# Fitting a minibinder to a mosquito lipid-recognition protein

This site on an Anopheles MD-2-related lipid-recognition domain-containing protein posed a problem of mixed chemistry. Its methionines, leucines and valines offered greasy surface to bury, while the histidines and lysine among them needed polar partners or access to water. Every structure and binding effect here was computed, not measured.

Target sequence: MLPNVWILTIVSVLASVSHPCDASVRITNYTDDYDPKYLDVDLRVRRLDQTTAIDFDLDLKQVLDKNVEYDVRLCKRIAGKYHQMMYTGRQQLCGKELRRSRNLLDRYIASELVKHSNLTTRCPIATGHYEVRNFEIDDRHLMMSVVPSGEFLIEVGVYHRGKEIKMNRWYVTAT

Starting 64-residue binder: DKERRDKFQSDFLPLLPQFIALEDDIKKNGSSEGKEKELLEIAEKMKTLFKSFVEEEENNPAYQ

A model of the two together, with the target as the first chain:
Amino acid sequence: MLPNVWILTIVSVLASVSHPCDASVRITNYTDDYDPKYLDVDLRVRRLDQTTAIDFDLDLKQVLDKNVEYDVRLCKRIAGKYHQMMYTGRQQLCGKELRRSRNLLDRYIASELVKHSNLTTRCPIATGHYEVRNFEIDDRHLMMSVVPSGEFLIEVGVYHRGKEIKMNRWYVTAT
Amino acid sequence: DKERRDKFQSDFLPLLPQFIALEDDIKKNGSSEGKEKELLEIAEKMKTLFKSFVEEEENNPAYQ
């Protein structure tokens, strides 16, 4: 499973069907730590009236061969400190044929990626420019009511040949 | 601890595709009272599972 793509896709789908609720989920902060020998990143998060829009530019400086992995951690703030609640383990990024998957969710994720990005799981990933454009999240979508109140941290790591080359952190407040 | 997290994942994660599929159906084929009720029931199941899981993690002795 590609959890960060999955999360982005799910929120995008949910934003297209309006079922407002009292609960909300808001990105309150984010960081993007990366190895500048591998890539440069410009990540922009815009607060619109009832949505959050994400734009992302990545310039890849080194080819990423078949040894590309990622992982996702979900943490919750408890007594002032973030504690890991869920962890996917390291997953291979390369060769995920989402468009041709037998899993309906995977095919849906692939469709959303094409709408908003030129991201790929086909390795080797060539040097060049990769982008996400106007990926909108509806803070008050019905699915947001599923998230218990609290402060959460989502960490997304990317690894090449075992070395961490990128670490995204997303700080989220659910009410 | 691992067993509880595995159980949560096995109970929670299958509901996501069901929710997404039903929302896609509503978008493409139109809403009905039955579809809307089912969507809310799936959301409520997911909410209950997630809330219980978080509460159990907050009471974990390792954090106290």

The binder laid two helices against the site, spanning the target's helical L142, M143 and V146 and its strand residues M85 and M86. Each mutant was built on the baseline, the best design up to that point, and compared with it.

## 1. I20A+F50L

The predicted verdict on I20A+F50L was destabilizing for binding. I20 had touched target Y108, and F50 had covered target V146, V147 and P148. The mutant could not be placed reliably. Lost hydrophobic bulk was a plausible cause, but either mutation could have been responsible, and the baseline stayed.

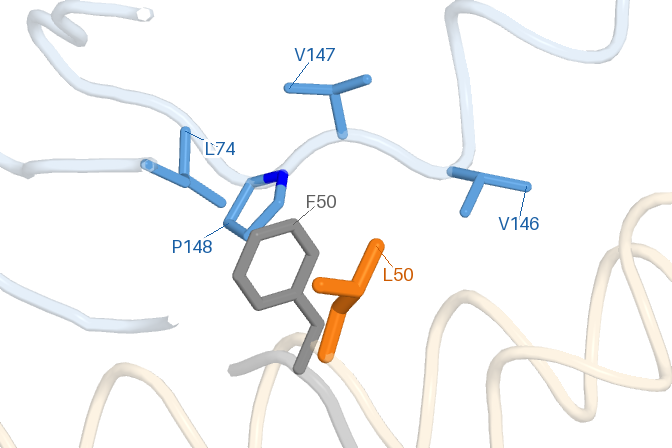
F50L near target V146, V147 and P148, with the old side chain gray, the new one orange and target residues blue. Each close-up shows one of several predicted models, with close polar atoms joined by dashes; a bond that most other predictions lack is treated as absent in the text.

## 2. R5L

For this binder, R5L was modelled as binding-neutral. Arginine had grazed target M85, whereas leucine lay against target M86. Binder Q9 lost that same methionine and binder L39 lost target H19, so the changes may have cancelled. The mutation was not kept.

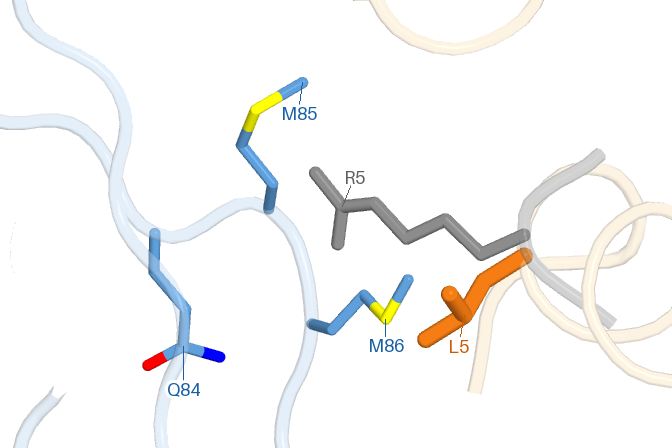
R5L beside target Q84, M85 and M86.

## 3. I20F+Y63N

I20F+Y63N was expected to strengthen the complex, and became the baseline. I20 had reached only target Y108, and the larger ring added the nonpolar target residues L105 and M143. N63 gave up tyrosine's contact with target I78 and hydrogen bond to the target Q84 backbone, but stayed against target H83 and hydrogen-bonded to it. The two contributions could not be separated.

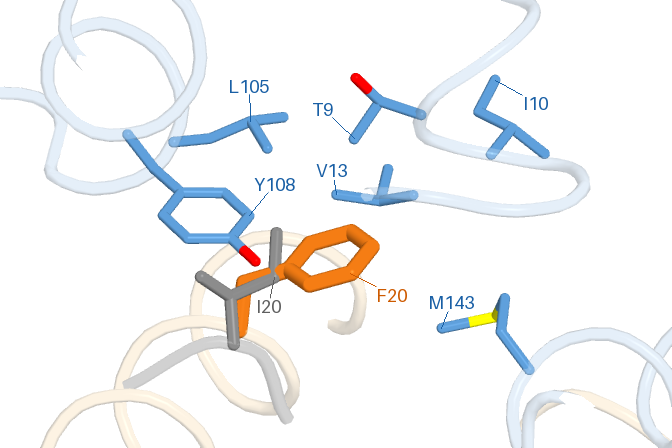
I20F among target L105, Y108 and M143.

## 4. M46D+E57R

According to the prediction, M46D+E57R made the binder worse at holding the target, and it was dropped. D46 still met target M143 and V146, probably at the cost of desolvating a charge. R57 stayed on target M85 and added a hydrogen bond to its backbone. Elsewhere, binder N63 let go of target H83, and binder L39 of target L142.

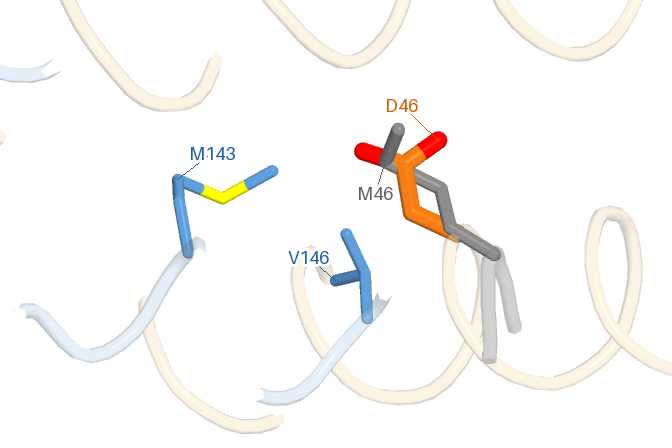
M46D against target M143 and V146.

## 5. L40Y

In the L40Y mutant, computed recognition of the target was better, and the tyrosine was carried forward. Both side chains rested on target L142. The broader ring may have covered that leucine more fully, though no new partner appeared to explain the gain.

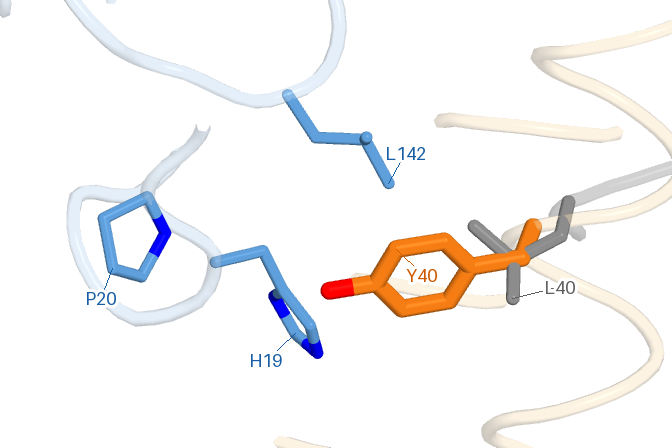
L40Y with target H19, P20 and L142.

## 6. E23Y

E23Y was predicted to be strongly destabilizing for binding, and was discarded. Glutamate had hydrogen-bonded to target H141, while tyrosine lay against target A15 and S16. The binder shifted, its F19 leaving target H141 and L142 and its F20 leaving target M143. New contacts with target Y87 and S145 apparently could not compensate.

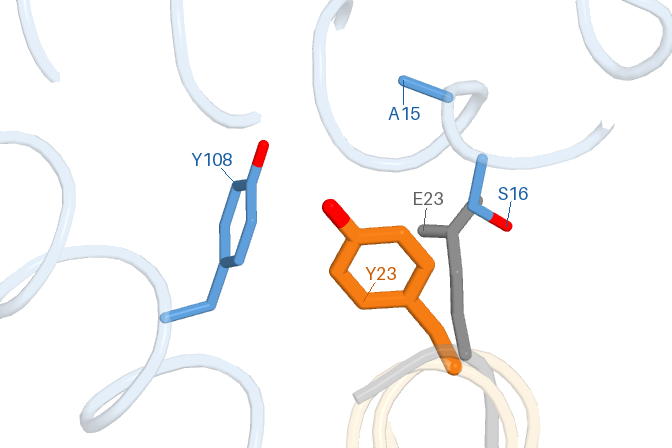
E23Y near target A15, S16 and Y108, with the old binder laid onto the new pose.

## 7. F20I

For this binder, F20I came out binding-neutral in the model, so F20 stayed. Isoleucine kept target Y108 but lost target M143, and binder E23 gained a hydrogen bond to target H19. The ring seemed dispensable here, suggesting, without proof, that Y63N had contributed to the earlier gain.

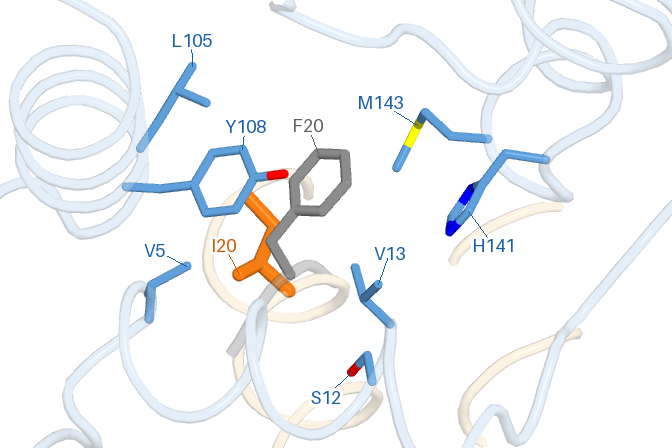
F20I near target L105, Y108, H141 and M143.

## 8. K47N+K51F

K47N+K51F was expected to weaken the complex greatly, and was set aside. K47 had leaned on target V146, presumably through its aliphatic stem, while K51 had only brushed target P148. Asparagine lacks that long stem, but with no dependable model of the mutant complex, the cause remained open.

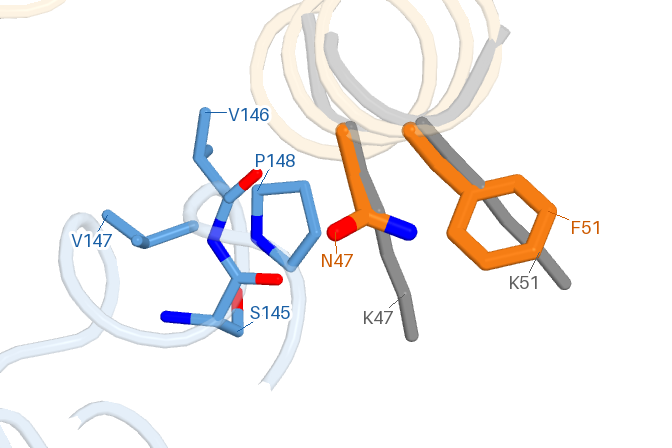
K47N+K51F laid onto the earlier design's pose, beside target S145, V146, V147 and P148.

## 9. F19Q

According to the prediction, F19Q made the binder far worse at holding the target. The phenylalanine had bridged target H141, L142 and M143, and with glutamine no convincing binding mode emerged. This single mutation pointed to F19 as a hydrophobic anchor that a polar amide could not replace. F19 stayed.

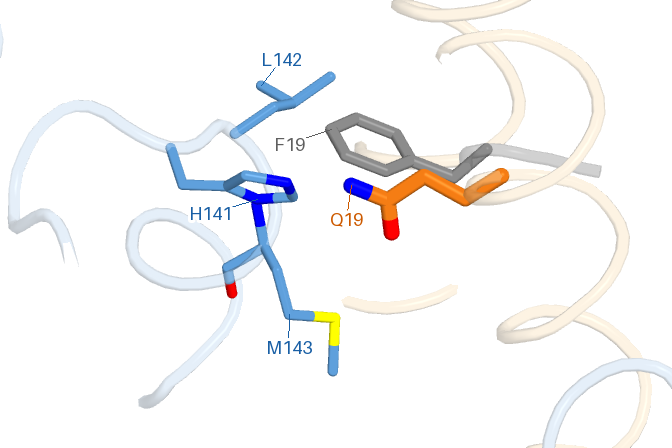
F19Q with target H141, L142 and M143.

## 10. A43V+F53L

In the A43V+F53L mutant, predicted recognition was intact. V43 touched target L142 as alanine had, and position 53 traded target M85 for M86. The binder's first helix also picked up target W6, V13 and L105. These nonpolar exchanges seemed tolerated but offered no advantage, and neither was kept.

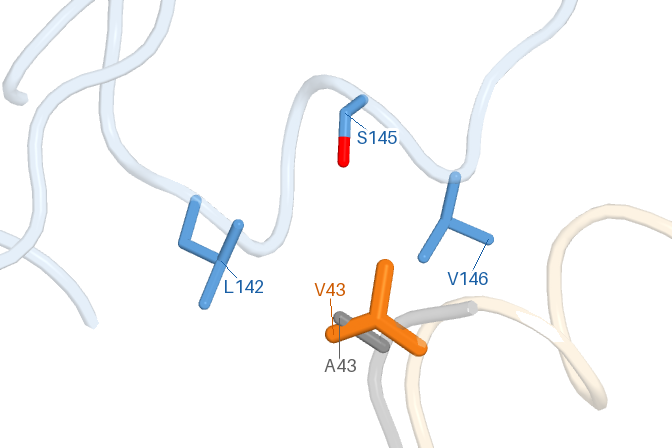
A43V near target L142, S145 and V146.

## 11. L22V+E56Q

The computed verdict on L22V+E56Q was stabilizing for binding, and both entered the baseline. Neither position had a steady target contact before or after, so the effect was presumably indirect. Binder Q9 gained a hydrogen bond to the target Y87 backbone, and binder F20 moved from target Y108 to L105. Neither mutation could be credited alone.

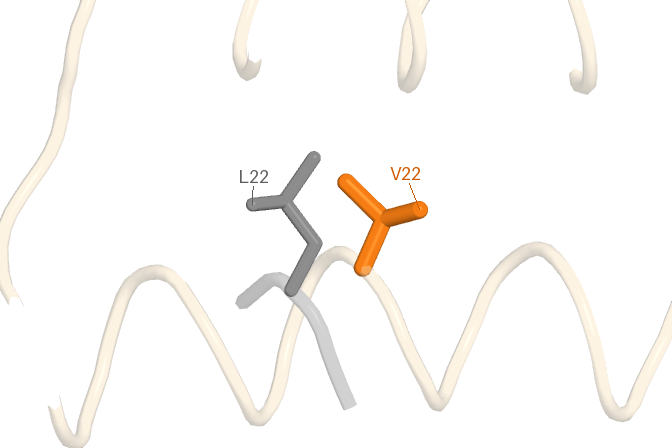
L22V, with no target residue close enough to be drawn.

## 12. Y40D+N63S

For this binder, Y40D+N63S severely hindered predicted binding, and was rejected. Y40 had covered target L142, and N63 had hydrogen-bonded to target H83. The mutant had no trustworthy placement. A carboxylate beside leucine, a serine too short for the histidine, or both could have accounted for it.

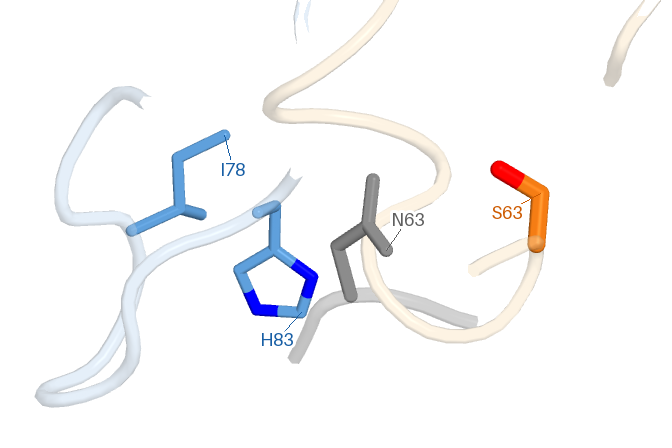
N63S near target I78 and H83, with the mutant laid onto the earlier design's pose.

## 13. E23D+F53M

E23D+F53M was expected to leave the complex about as strong, and the baseline stood. The shorter acid lost target A15 but kept the hydrogen bond to target H141, and methionine took over the ring's contact with target M85. Other contacts came and went, but each position seemed to retain the chemistry it needed.

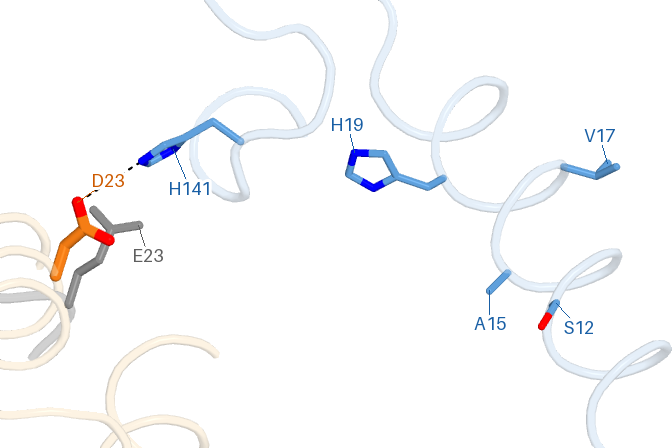
E23D near target A15, H19 and H141.

## 14. L16A

According to the prediction, L16A made the binder better at holding the target, and it joined the baseline. Leucine had pressed against target M143, which alanine scarcely reached, and binder V54 lost target M85. These losses did not explain the gain, although a smaller side chain may have eased crowding.

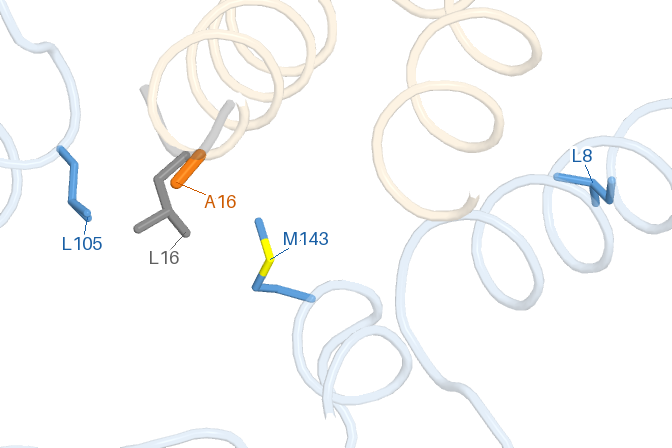
L16A with target L8, L105 and M143.

## 15. F20I+K47T

In the F20I+K47T mutant, modelled recognition was poorer, and the pair was dropped. I20 kept target L105 but lost M143, while T47 only skimmed target S145 and V146, where lysine had sat against the valine. Since F20I alone had been neutral, K47T was the likelier cause, although the baseline had changed in between.

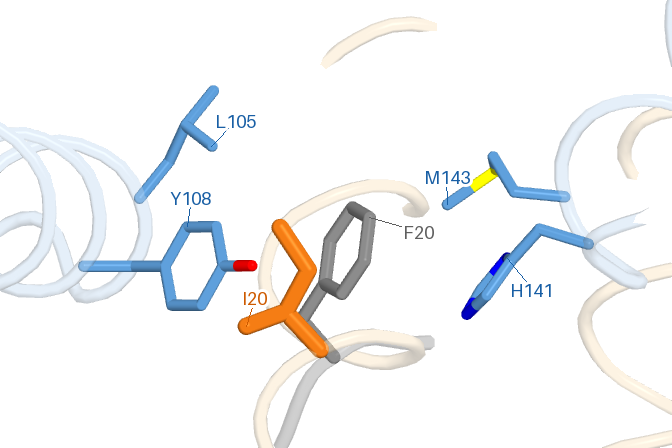
F20I beside target L105, Y108, H141 and M143.

## 16. Q9E+E57M

Q9E+E57M was computed to be strongly destabilizing for binding, and was not retained. E9 still touched target M86 but lost the hydrogen bond to the target Y87 backbone, perhaps because a carboxylate cannot donate one as an amide can. M57 remained on target M85. The binder shifted, and its F12 and L13 came off target M86. Either mutation could have driven this.

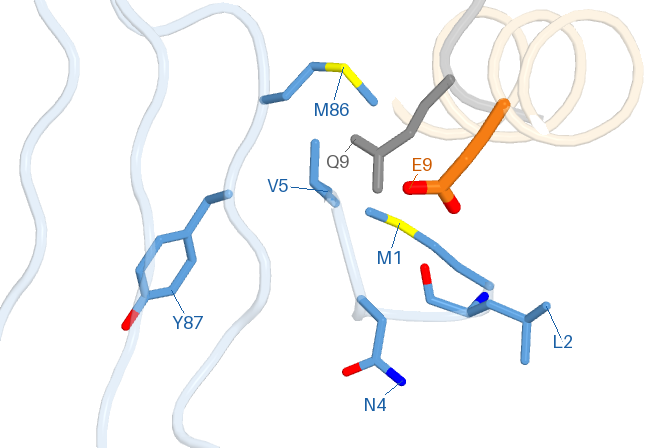
Q9E near target V5, M86 and Y87.

## 17. F8L+F12M

For this binder, F8L+F12M was predicted to hinder binding badly, so both rings stayed. Each had lain on target M86, with F12 also reaching target V146. L8 made no lasting contact, M12 merely grazed the valine, and binder Q9 lost its bond to target Y87. The smaller side chains apparently could not fill the same space.

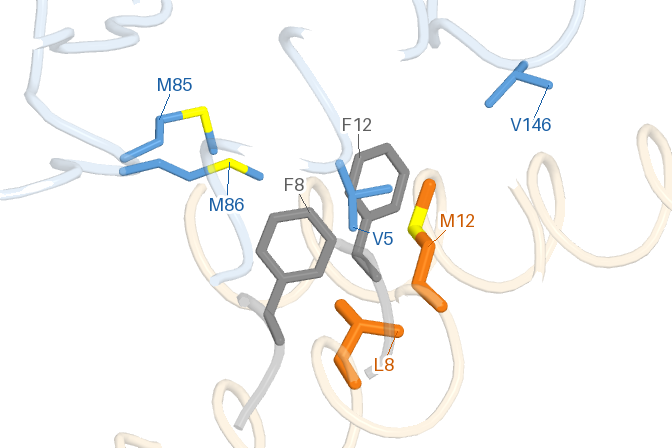
F8L+F12M with target V5, M85, M86 and V146.

## 18. Y40K+N63F

Y40K+N63F was expected to weaken the complex sharply, and was discarded. K40 hardly reached target L142, which tyrosine had covered. F63 touched target I78 and H83 but lacked asparagine's hydrogen bond, and the binder's first helix lost contacts with target M86 and Y87. As in mutant 12, the effects of positions 40 and 63 were confounded.

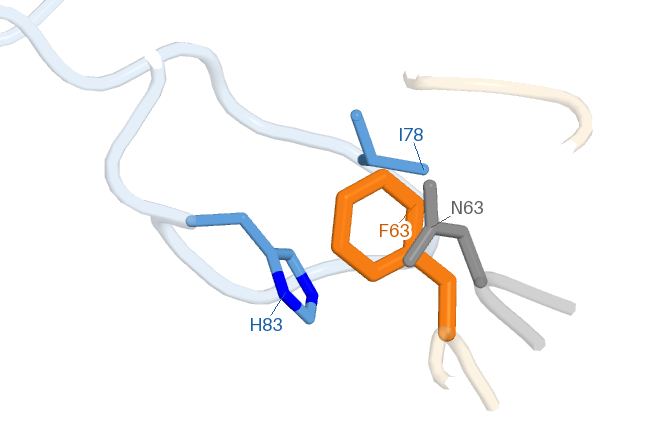
N63F against target I78 and H83.

## What this target wants from a binder

The best design was mutant 14, which carried L16A+I20F+L22V+L40Y+E56Q+Y63N. It was predicted to bind far better than the start, with a confidently modelled interface.

Final sequence: DKERRDKFQSDFLPLAPQFFAVEDDIKKNGSSEGKEKELYEIAEKMKTLFKSFVEQEENNPANQ

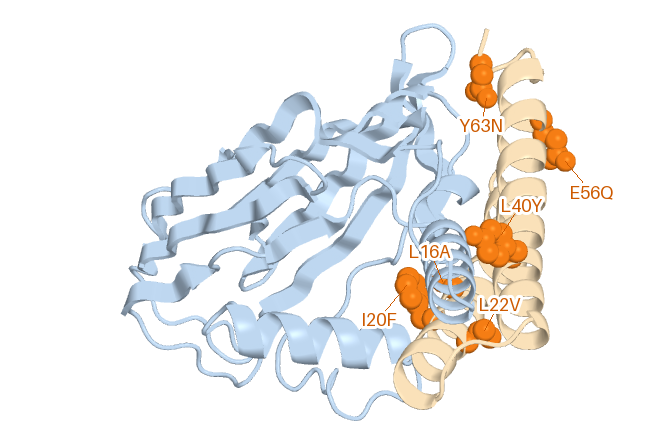
The whole final complex, with the target pale blue, the binder pale orange and side chains that differ from the start as orange spheres.

The predictions favored aromatic cover for the target's hydrophobic surface. The clearest cases were binder F19 on target H141, L142 and M143, and binder Y40 on target L142. Paired mutations gave less direct support for binder F8 and F12 on target M86, and for binder M46, F50 and the long K47 side chain around target V146.

Among polar contacts, they favored an acid of either length at binder position 23, facing target H141. Amides at binder positions 9 and 63, bonding to the target Y87 backbone and target H83, also looked useful, though neither was tested alone. Binder E58 kept a salt bridge with target K76, but was never varied.

Binder positions 20, 43 and 53 accepted other nonpolar side chains, and position 16 did better with alanine than leucine, so extra contact did not guarantee better predicted binding. The predictions argued against charged or short polar residues facing the hydrophobic patch, against shrinking the rings at binder positions 8, 12 and 50, and against a bulky aromatic in place of the acid at 23.